Reading a minibinder's interface with a Burkholderiaceae cytochrome c protein

The binder covers a patchwork of loops and short helices on a cytochrome c domain-containing protein from Burkholderiaceae. On this surface, leucines, prolines and aromatic rings lie among charged and polar side chains. The binder, a helical chain of 72 residues, initially meets it with its third and fourth helices and nearby loops.

Target sequence: MRRRCRYAALTLALAAMTSFAGAQTACGPDDAGCAIFNGQHPMAAHLRDDDRPLPAWTTRCVNCHVATPKSAAFAPPLTHDTLLAAASRRGGPISHYDEAAFCRAVRDGIDPAGVLLRKSMPRYRVSDAECAALWRFVMNR

Starting binder sequence: MELTKEEFKKIAKELPKNGGEDPKEFEKKWKKYDPEILEFFLRQFKIAKENNEISEEELKSFLDQFFYLLNR

Structure prediction before any mutation:
Amino acid sequence: MRRRCRYAALTLALAAMTSFAGAQTACGPDDAGCAIFNGQHPMAAHLRDDDRPLPAWTTRCVNCHVATPKSAAFAPPLTHDTLLAAASRRGGPISHYDEAAFCRAVRDGIDPAGVLLRKSMPRYRVSDAECAALWRFVMNR
Amino acid sequence: MELTKEEFKKIAKELPKNGGEDPKEFEKKWKKYDPEILEFFLRQFKIAKENNEISEEELKSFLDQFFYLLNR
């Protein structure tokens, strides 16, 4: 679902300009995982073997793990079913995620079976609380 | 879902501080690039263009960082 009819708010131009904050997914005020996933709470990240910090707008989970109106998702969906499924990933042994494995993957790019994630998946500096919130959010998808 | 090689060539040519590159040197670098790194930049560039939420200066700065990869 896209915000497609923003032009109806143009009659309130000053308020509309201050309200155009980017992604249109509404996150509850206490849903830190939603805010992280959608980029309202940017996370520091870098690519594997590269010390340079990535620009904040490039590190949003939604950029890669969710389809856009014009393109399919670049990376697998981050959902309850895809993460908990017992599956072979990237040719590795059958495995499934849990919170600890998910957070290791997000931080270190290592999947539940010990296989390296693609370099295109950034390595994130997330606290335990932030990662737990993100895990809770993706488990409700 | 990626930008084509032709789209990358056009981008490199449009950024002259990176674009003094000989076309043959660009072809050599393109073949040497790690495809997993390239696909990250391709995806983010596509997102930036689709959303039009990144200023021209922010996009140029991002592309300068990307073309640093081209010169390594």

Every structure and effect here comes from comparing computed models, with nothing measured. Each mutant is built from the baseline, the best design so far, and judged against it. Replaced residues always belong to the binder, and the residues they touch belong to the target.

What happens with F40R and Q44M? Both lie in the third helix, where Phe40 rests against target Leu47, Leu54, Thr58, Ser120 and Pro122, while Gln44 touches Trp57 and hydrogen-bonds to Thr58 and Asn63. The mutant is a far poorer predicted binder, with no reliable placement on the target. Burying a charge among Phe40's largely nonpolar neighbours is a plausible cause, though the two replacements cannot be separated here.

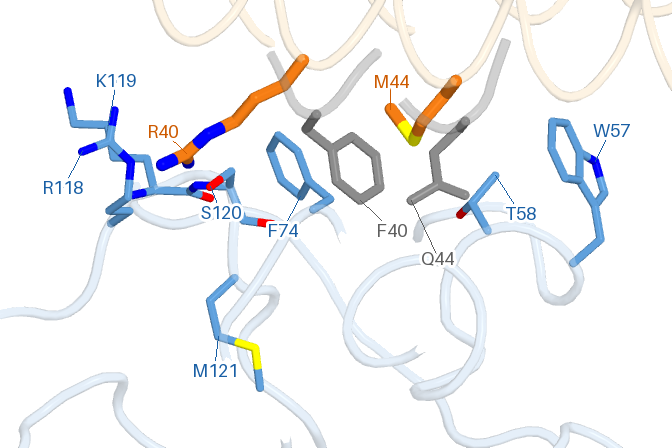
F40R and Q44M near target Trp57, Thr58 and Ser120, with old side chains gray, new ones orange and target residues blue. In every panel, a dashed line is a polar contact in that particular model; a bond that most other predictions lack is treated as absent in the text.

How do E36R, F41Y and I54L fare? In the third helix, Glu36 forms salt bridges with target Arg90 and Arg118, and Phe41 touches Leu47; the binder's loop residue Ile54 leans on Trp57. This mutant underperforms badly in silico, and its position is uncertain. An arginine at 36 would face two arginines and Lys119, so repulsion may contribute.

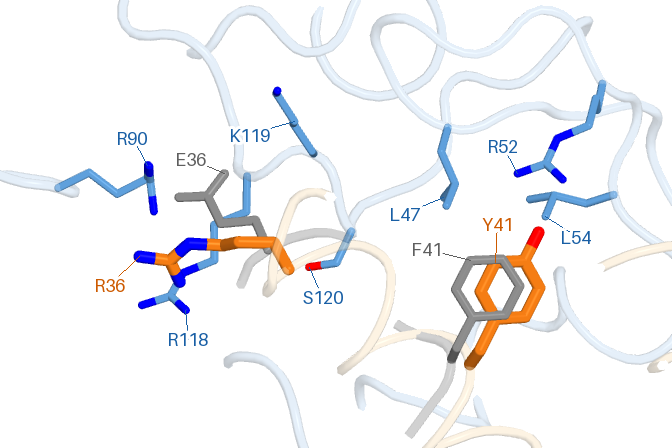
E36R and F41Y with target Leu47, Arg90, Arg118 and Lys119.

What about F40I, F41Y and I47M, which stay largely hydrophobic? The two phenylalanines share target Leu47, and the binder's Ile47 touches Asn63. Predicted binding is much weaker, and no dependable complex emerges. Branched isoleucine may not fill the space of a flat ring, but the added hydroxyl at 41 is also suspect, having appeared in the previous mutant too.

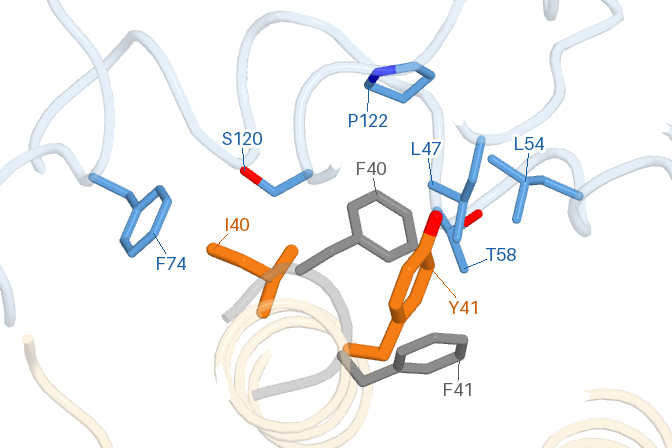
F40I and F41Y with target Leu47, Leu54, Thr58 and Pro122.

Where do N18E, Q44M and Q65H lead? Asn18, in the first helix, has no steady partner, Gln44 hydrogen-bonds to target Thr58 and Asn63, and the backbone of Gln65, in the fourth helix, bonds to Arg52. The mutant outperforms the baseline in silico, and all three replacements are carried forward.

Met44 gives up the hydrogen bonds but lies against Trp57, Thr58 and Asn63. His65 adds hydrogen bonds to Asp50 and Arg52 and packs along Arg52, Leu54 and Pro55, while Glu18 stays out of contact. A ring that can both pack and hydrogen-bond may suit this mixed loop.

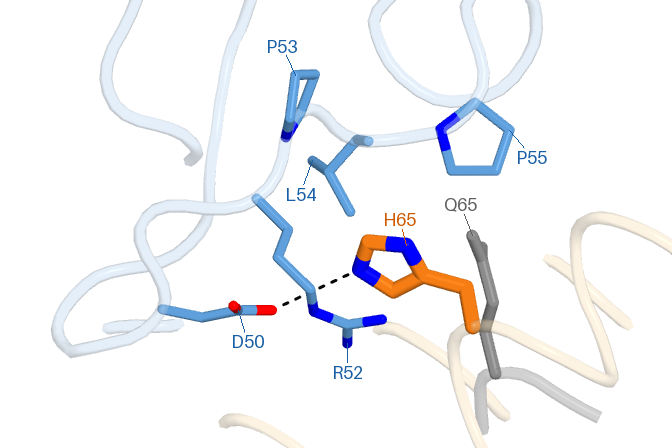
Q65H beside target Asp50, Arg52, Leu54 and Pro55.

What does this baseline make of F40R, I47V and K49M? Phe40 still sits among target Leu47, Leu54 and Thr58, Ile47 touches Asn63 and Phe74, and Lys49 has no lasting contact. The result is a much poorer predicted binder that cannot be placed with confidence. Arginine at 40 is the feature it shares with the first mutant, which strengthens the case against a charge there.

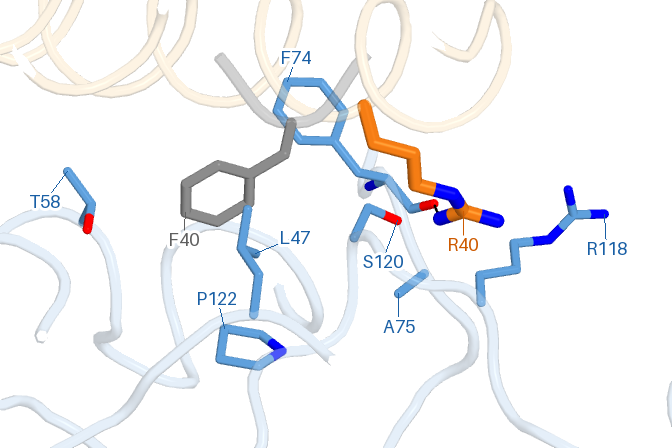
F40R with target Leu47, Thr58, Arg118 and Pro122.

How does the third helix respond to R43E and M44G? Arg43 lies on target Phe74, and Met44 covers Trp57, Thr58 and Asn63. In silico the mutant underperforms by a wide margin, leaving no trustworthy structure of the complex. Glycine removes the packing side chain and tends to loosen helices, which could be enough, although the charge reversal may also matter.

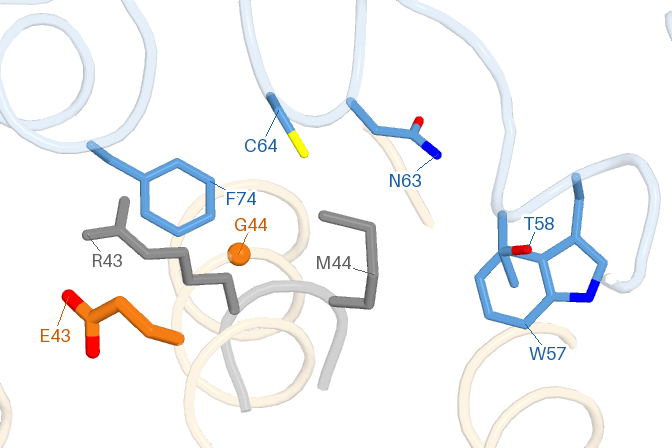
R43E and M44G with target Trp57, Thr58, Asn63 and Phe74.

What follows from P16A and E50N? Pro16 sits in the first helix without a steady target contact, and the binder's Glu50 touches Lys70. This is a better predicted binder, and it becomes the baseline.

Asn50 still touches Lys70 and Ala16 remains out of contact, but the binder shifts. Its Glu39, Arg43 and Glu58 gain hydrogen bonds to target Ser120, Ser71 and Trp57 respectively, while a few other contacts lapse. Alanine may steady the helix better than proline, though the replaced residues' own contacts do not explain the gain.

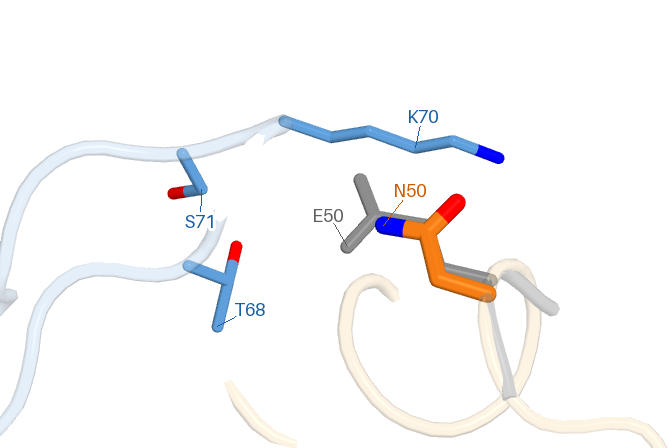
E50N near target Thr68, Lys70 and Ser71.

What is the effect of E36L, E58M and H65M? Glu36 pairs with target Arg90, packs against Arg118 and Lys119, and bonds to the Lys119 backbone. In the fourth helix, Glu58 meets Trp57, while His65 touches Arg52 and Leu54 and bonds to the Pro53 backbone.

The mutant falls far below the baseline in predicted binding. Leu36 keeps only Arg118, and both methionines pack without the former hydrogen bonds. Nonpolar side chains seem a poor exchange for this set of polar links.

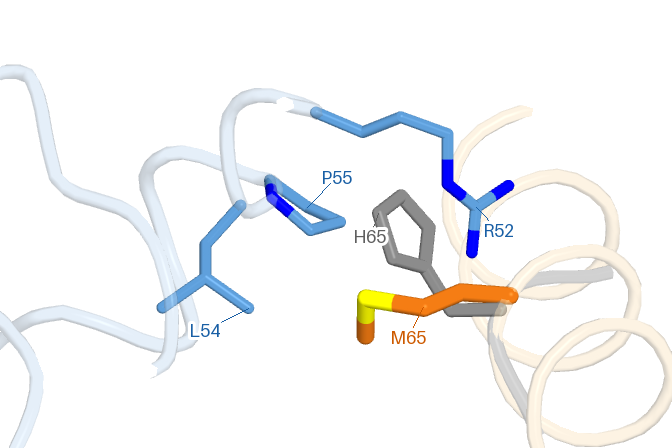
H65M beside target Arg52, Leu54 and Pro55.

What if E18N, M44Q and H65Q restore three starting residues? Glu18 has no steady partner, Met44 covers target Trp57, Thr58 and Asn63, and His65 lies along Arg52 to Leu54. The mutant performs about the same in silico, so the baseline stays. Gln44 regains its hydrogen bonds, and Gln65 packs on Arg52 and Leu54 without the bond to Pro53. The earlier advantage of this trio apparently depends on the rest of the design.

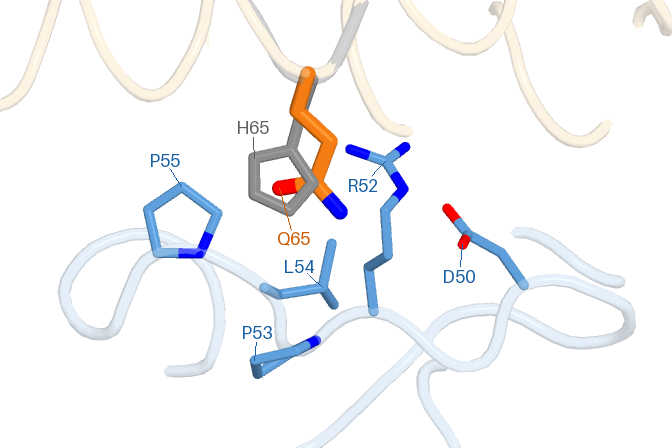
H65Q with target Arg52, Pro53 and Leu54.

How do D64N, Y68H and L69V affect the end of the fourth helix? Asp64 only grazes target Arg52, Tyr68 lies against it, and Leu69 touches Asp50. The mutant is a poorer predicted binder. His68 adds a hydrogen bond to Arg52, but Asn64 drifts out of contact and Val69 scarcely reaches Asp50. The new bond may not repay the smaller side chains and the loss of a negative charge near arginine.

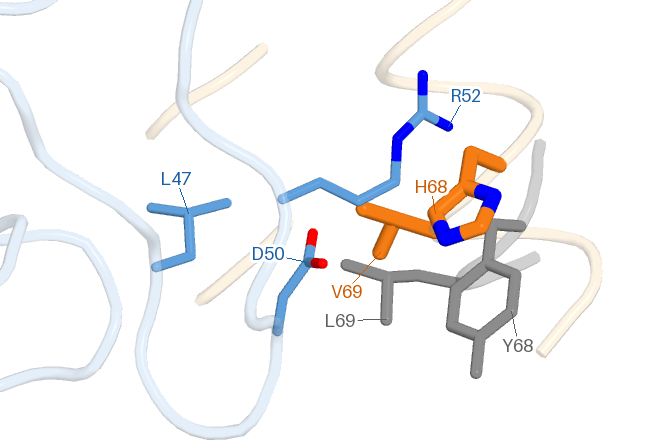
Y68H and L69V with target Leu47, Asp50 and Arg52.

What comes of I47Y, F62I and H65I? Ile47 touches target Asn63, Phe62 rests on Trp57, and His65 contacts Arg52, Pro53 and Leu54. This combination underperforms in silico. Tyr47 adds Trp57 and Ile62 adds Pro55, but Ile65 holds only Pro55. The binder's Arg43 also swaps hydrogen-bond partners and approaches the like-charged Arg118. That repulsion, or the reduced hold at 65, could outweigh the added packing.

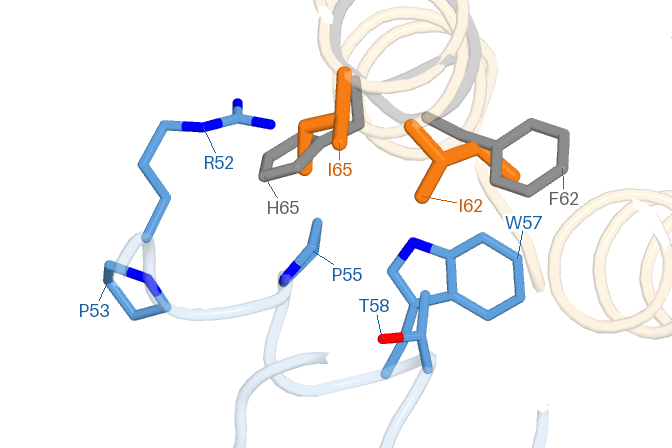
H65I and F62I with target Arg52, Pro53, Pro55 and Trp57.

How would E36D, M44Q and F62E compare? Glu36 reaches target Arg90, Arg118 and Lys119, while Met44 and Phe62 both lean on Trp57. The mutant is a far poorer predicted binder. The binder shifts, Asp36 touches only Lys119, Gln44 bonds to Asn63, and Glu62 bonds to Trp57. Since glutamine at 44 is tolerated in earlier designs, aspartate's short reach or a charge beside the tryptophan is the likelier cause.

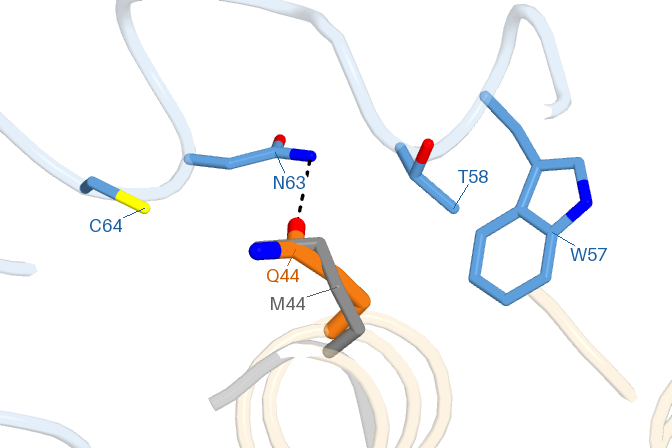
M44Q with target Trp57, Thr58 and Asn63.

And E36Q, R43N and F62L? Glu36 has its salt bridge to target Arg90 and its bond to the Lys119 backbone. Arg43 touches Phe74 and bonds to Asn63, Ser71 and Ala72, and Phe62 covers Trp57. The mutant outperforms the baseline in silico and takes its place, with all three replacements.

Gln36 loses the salt bridge yet keeps the backbone bond and the packing on Arg118 and Lys119, suggesting that reach and hydrogen bonding count for more than negative charge. Leu62 retains Trp57. Asn43 keeps only Phe74, which the binder's Lys46 and Ile47 now touch too, perhaps because the smaller residue makes room.

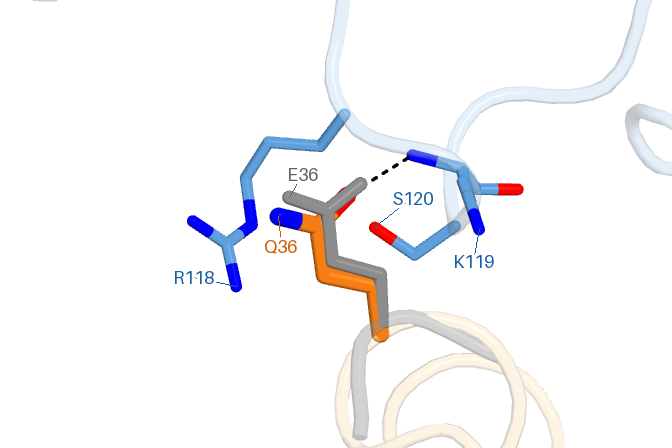
E36Q with target Arg118, Lys119 and Ser120.

What do F40Y, N43A and E58N bring? Phe40 contacts target Leu47, Leu54, Thr58 and Ser120, Asn43 touches Phe74, and Glu58 meets Trp57 and forms a salt bridge with Arg60. Predicted binding is poorer. Tyr40 keeps the ring's contacts, adds Pro122 and hydrogen-bonds to Thr58, and Ala43 still touches Phe74. However, Asn58 loses the salt bridge, and the binder's Lys46 and Ile47 leave Phe74. These losses may explain the decline, as may the cost of burying a hydroxyl.

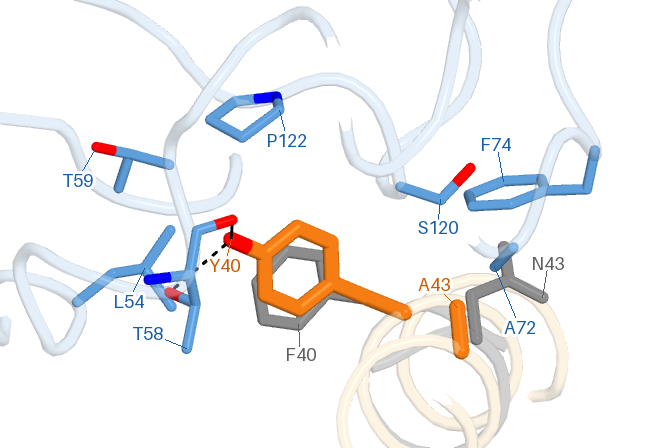
F40Y and N43A with target Leu54, Thr58, Phe74 and Pro122.

How does the design take F40R, K49M and E58K? Phe40 occupies its site by target Leu47 and Leu54, Lys49 lacks a steady partner, and Glu58 pairs with Arg60. The mutant underperforms heavily in silico and finds no convincing position. Besides putting a charge at 40, it sets a lysine opposite Arg60, probably turning attraction into repulsion.

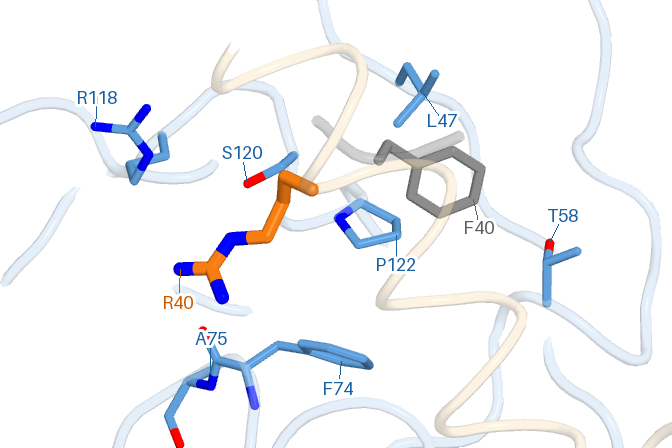
F40R with target Leu47, Thr58, Ser120 and Pro122.

What happens under A16G, K46L and L63P? Ala16 has no steady contact, Lys46 lies on target Phe74, and the binder's Leu63 touches Tyr7. This is a much poorer predicted binder. Leu46 still meets Phe74, but the binder moves, and neither Pro63 nor its neighbour Lys60 holds Tyr7. Proline probably distorts the fourth helix, and glycine may loosen the first.

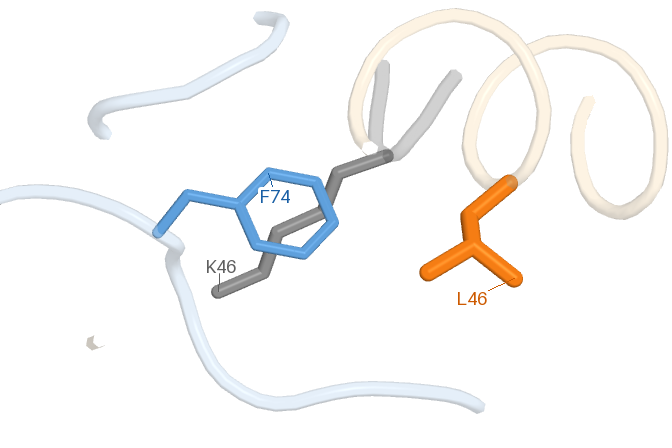
K46L beside target Phe74.

What do F40R and E58K do with Lys49 left in place? They again replace the ring beside target Leu47 and Leu54 and the acidic partner of Arg60. Predicted binding drops steeply, with no credible arrangement of the two chains. This pair is therefore enough for the loss without K49M, although its two members share the suspicion.

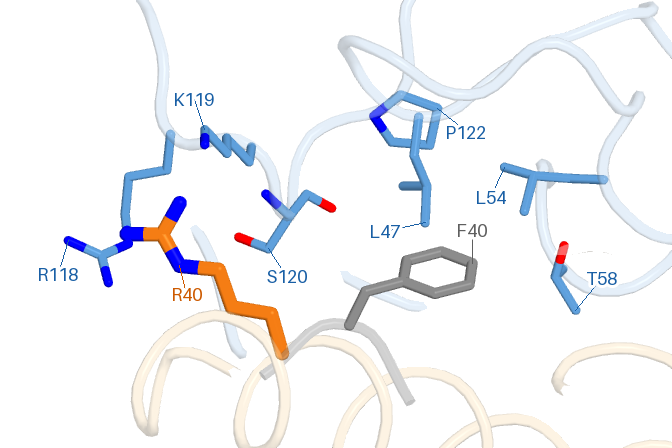
F40R with target Leu47, Leu54, Thr58 and Ser120.

How do Q36N, K60V and Y68H turn out? Gln36 packs on target Arg118 and Lys119 and bonds to the latter's backbone, Lys60 touches Tyr7, and Tyr68 lies on Arg52. The mutant underperforms markedly in silico. Asn36 merely brushes its neighbours and Val60 loses Tyr7, while His68 stays on Arg52. Like aspartate, asparagine seems one carbon too short for position 36.

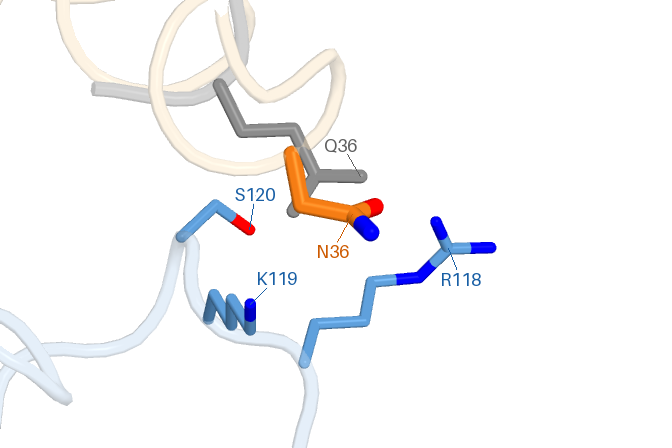
Q36N with target Arg118, Lys119 and Ser120.

What results from E39L, F40Q and F67W? Glu39 pairs with target Arg118 and bonds to Ser120, Phe40 sits against Leu47, Leu54, Thr58 and Ser120, and Phe67 has no lasting contact. The mutant is a far poorer predicted binder whose placement remains unresolved. A greasy residue at a charged site and a polar one at a greasy site plausibly mismatch both.

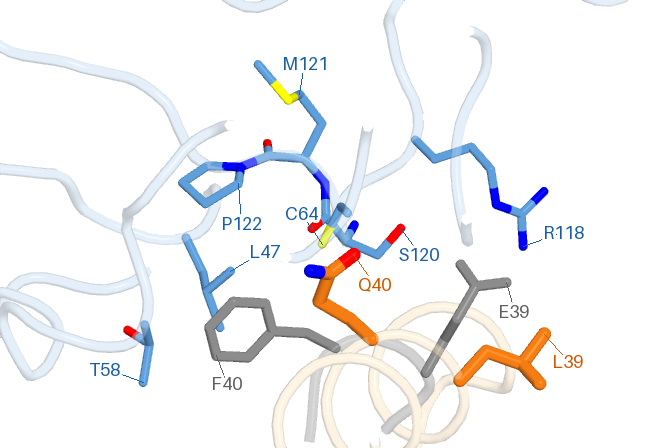
F40Q and E39L with target Leu47, Thr58, Arg118 and Ser120.

The best design overall is the baseline reached with E36Q, R43N and F62L, which also carries P16A, N18E, Q44M, E50N and Q65H. It is a far better predicted binder than the starting design, and its interface is modelled with confidence.

Final binder sequence: MELTKEEFKKIAKELAKEGGEDPKEFEKKWKKYDPQILEFFLNMFKIAKNNNEISEEELKSLLDHFFYLLNR

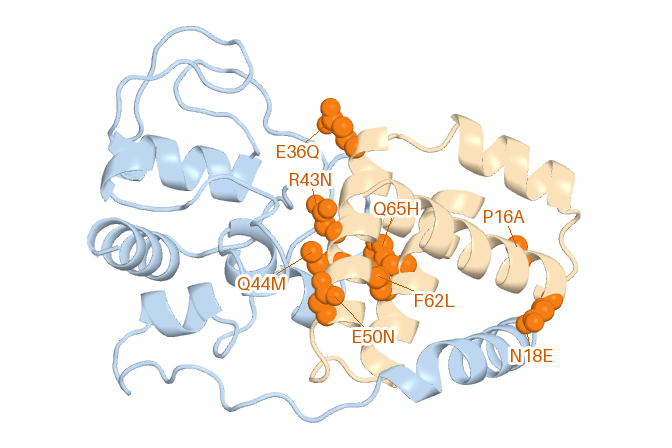
The final complex, with the target pale blue, the binder pale orange and side chains that differ from the start as orange spheres.

Because every mutant changes several residues, the preferences of this target are inferences. The predictions favor a hydrophobic centre, with binder Phe40 against target Leu47, Leu54 and Thr58, and binder Ile37 and Phe41 also covering Leu47. Around target Trp57 they favor methionine or glutamine at binder position 44 and a nonpolar residue such as leucine at 62. Asparagine at binder position 43, alongside Lys46 and Ile47, suits target Phe74.

At the edges, the predictions favor polar side chains with enough reach: glutamine or glutamate at 36 for the target's Lys119 backbone, glutamate at 39 for Arg118 and Ser120, and glutamate at 58 for Arg60. Histidine or glutamine at 65, with binder Tyr68 and Leu69, fits the target loop from Asp50 to Pro55. They disfavor charged or polar residues in place of Phe40, shortened side chains at 36, positive charges facing the target's arginines, and glycine or proline within the helices that carry the interface.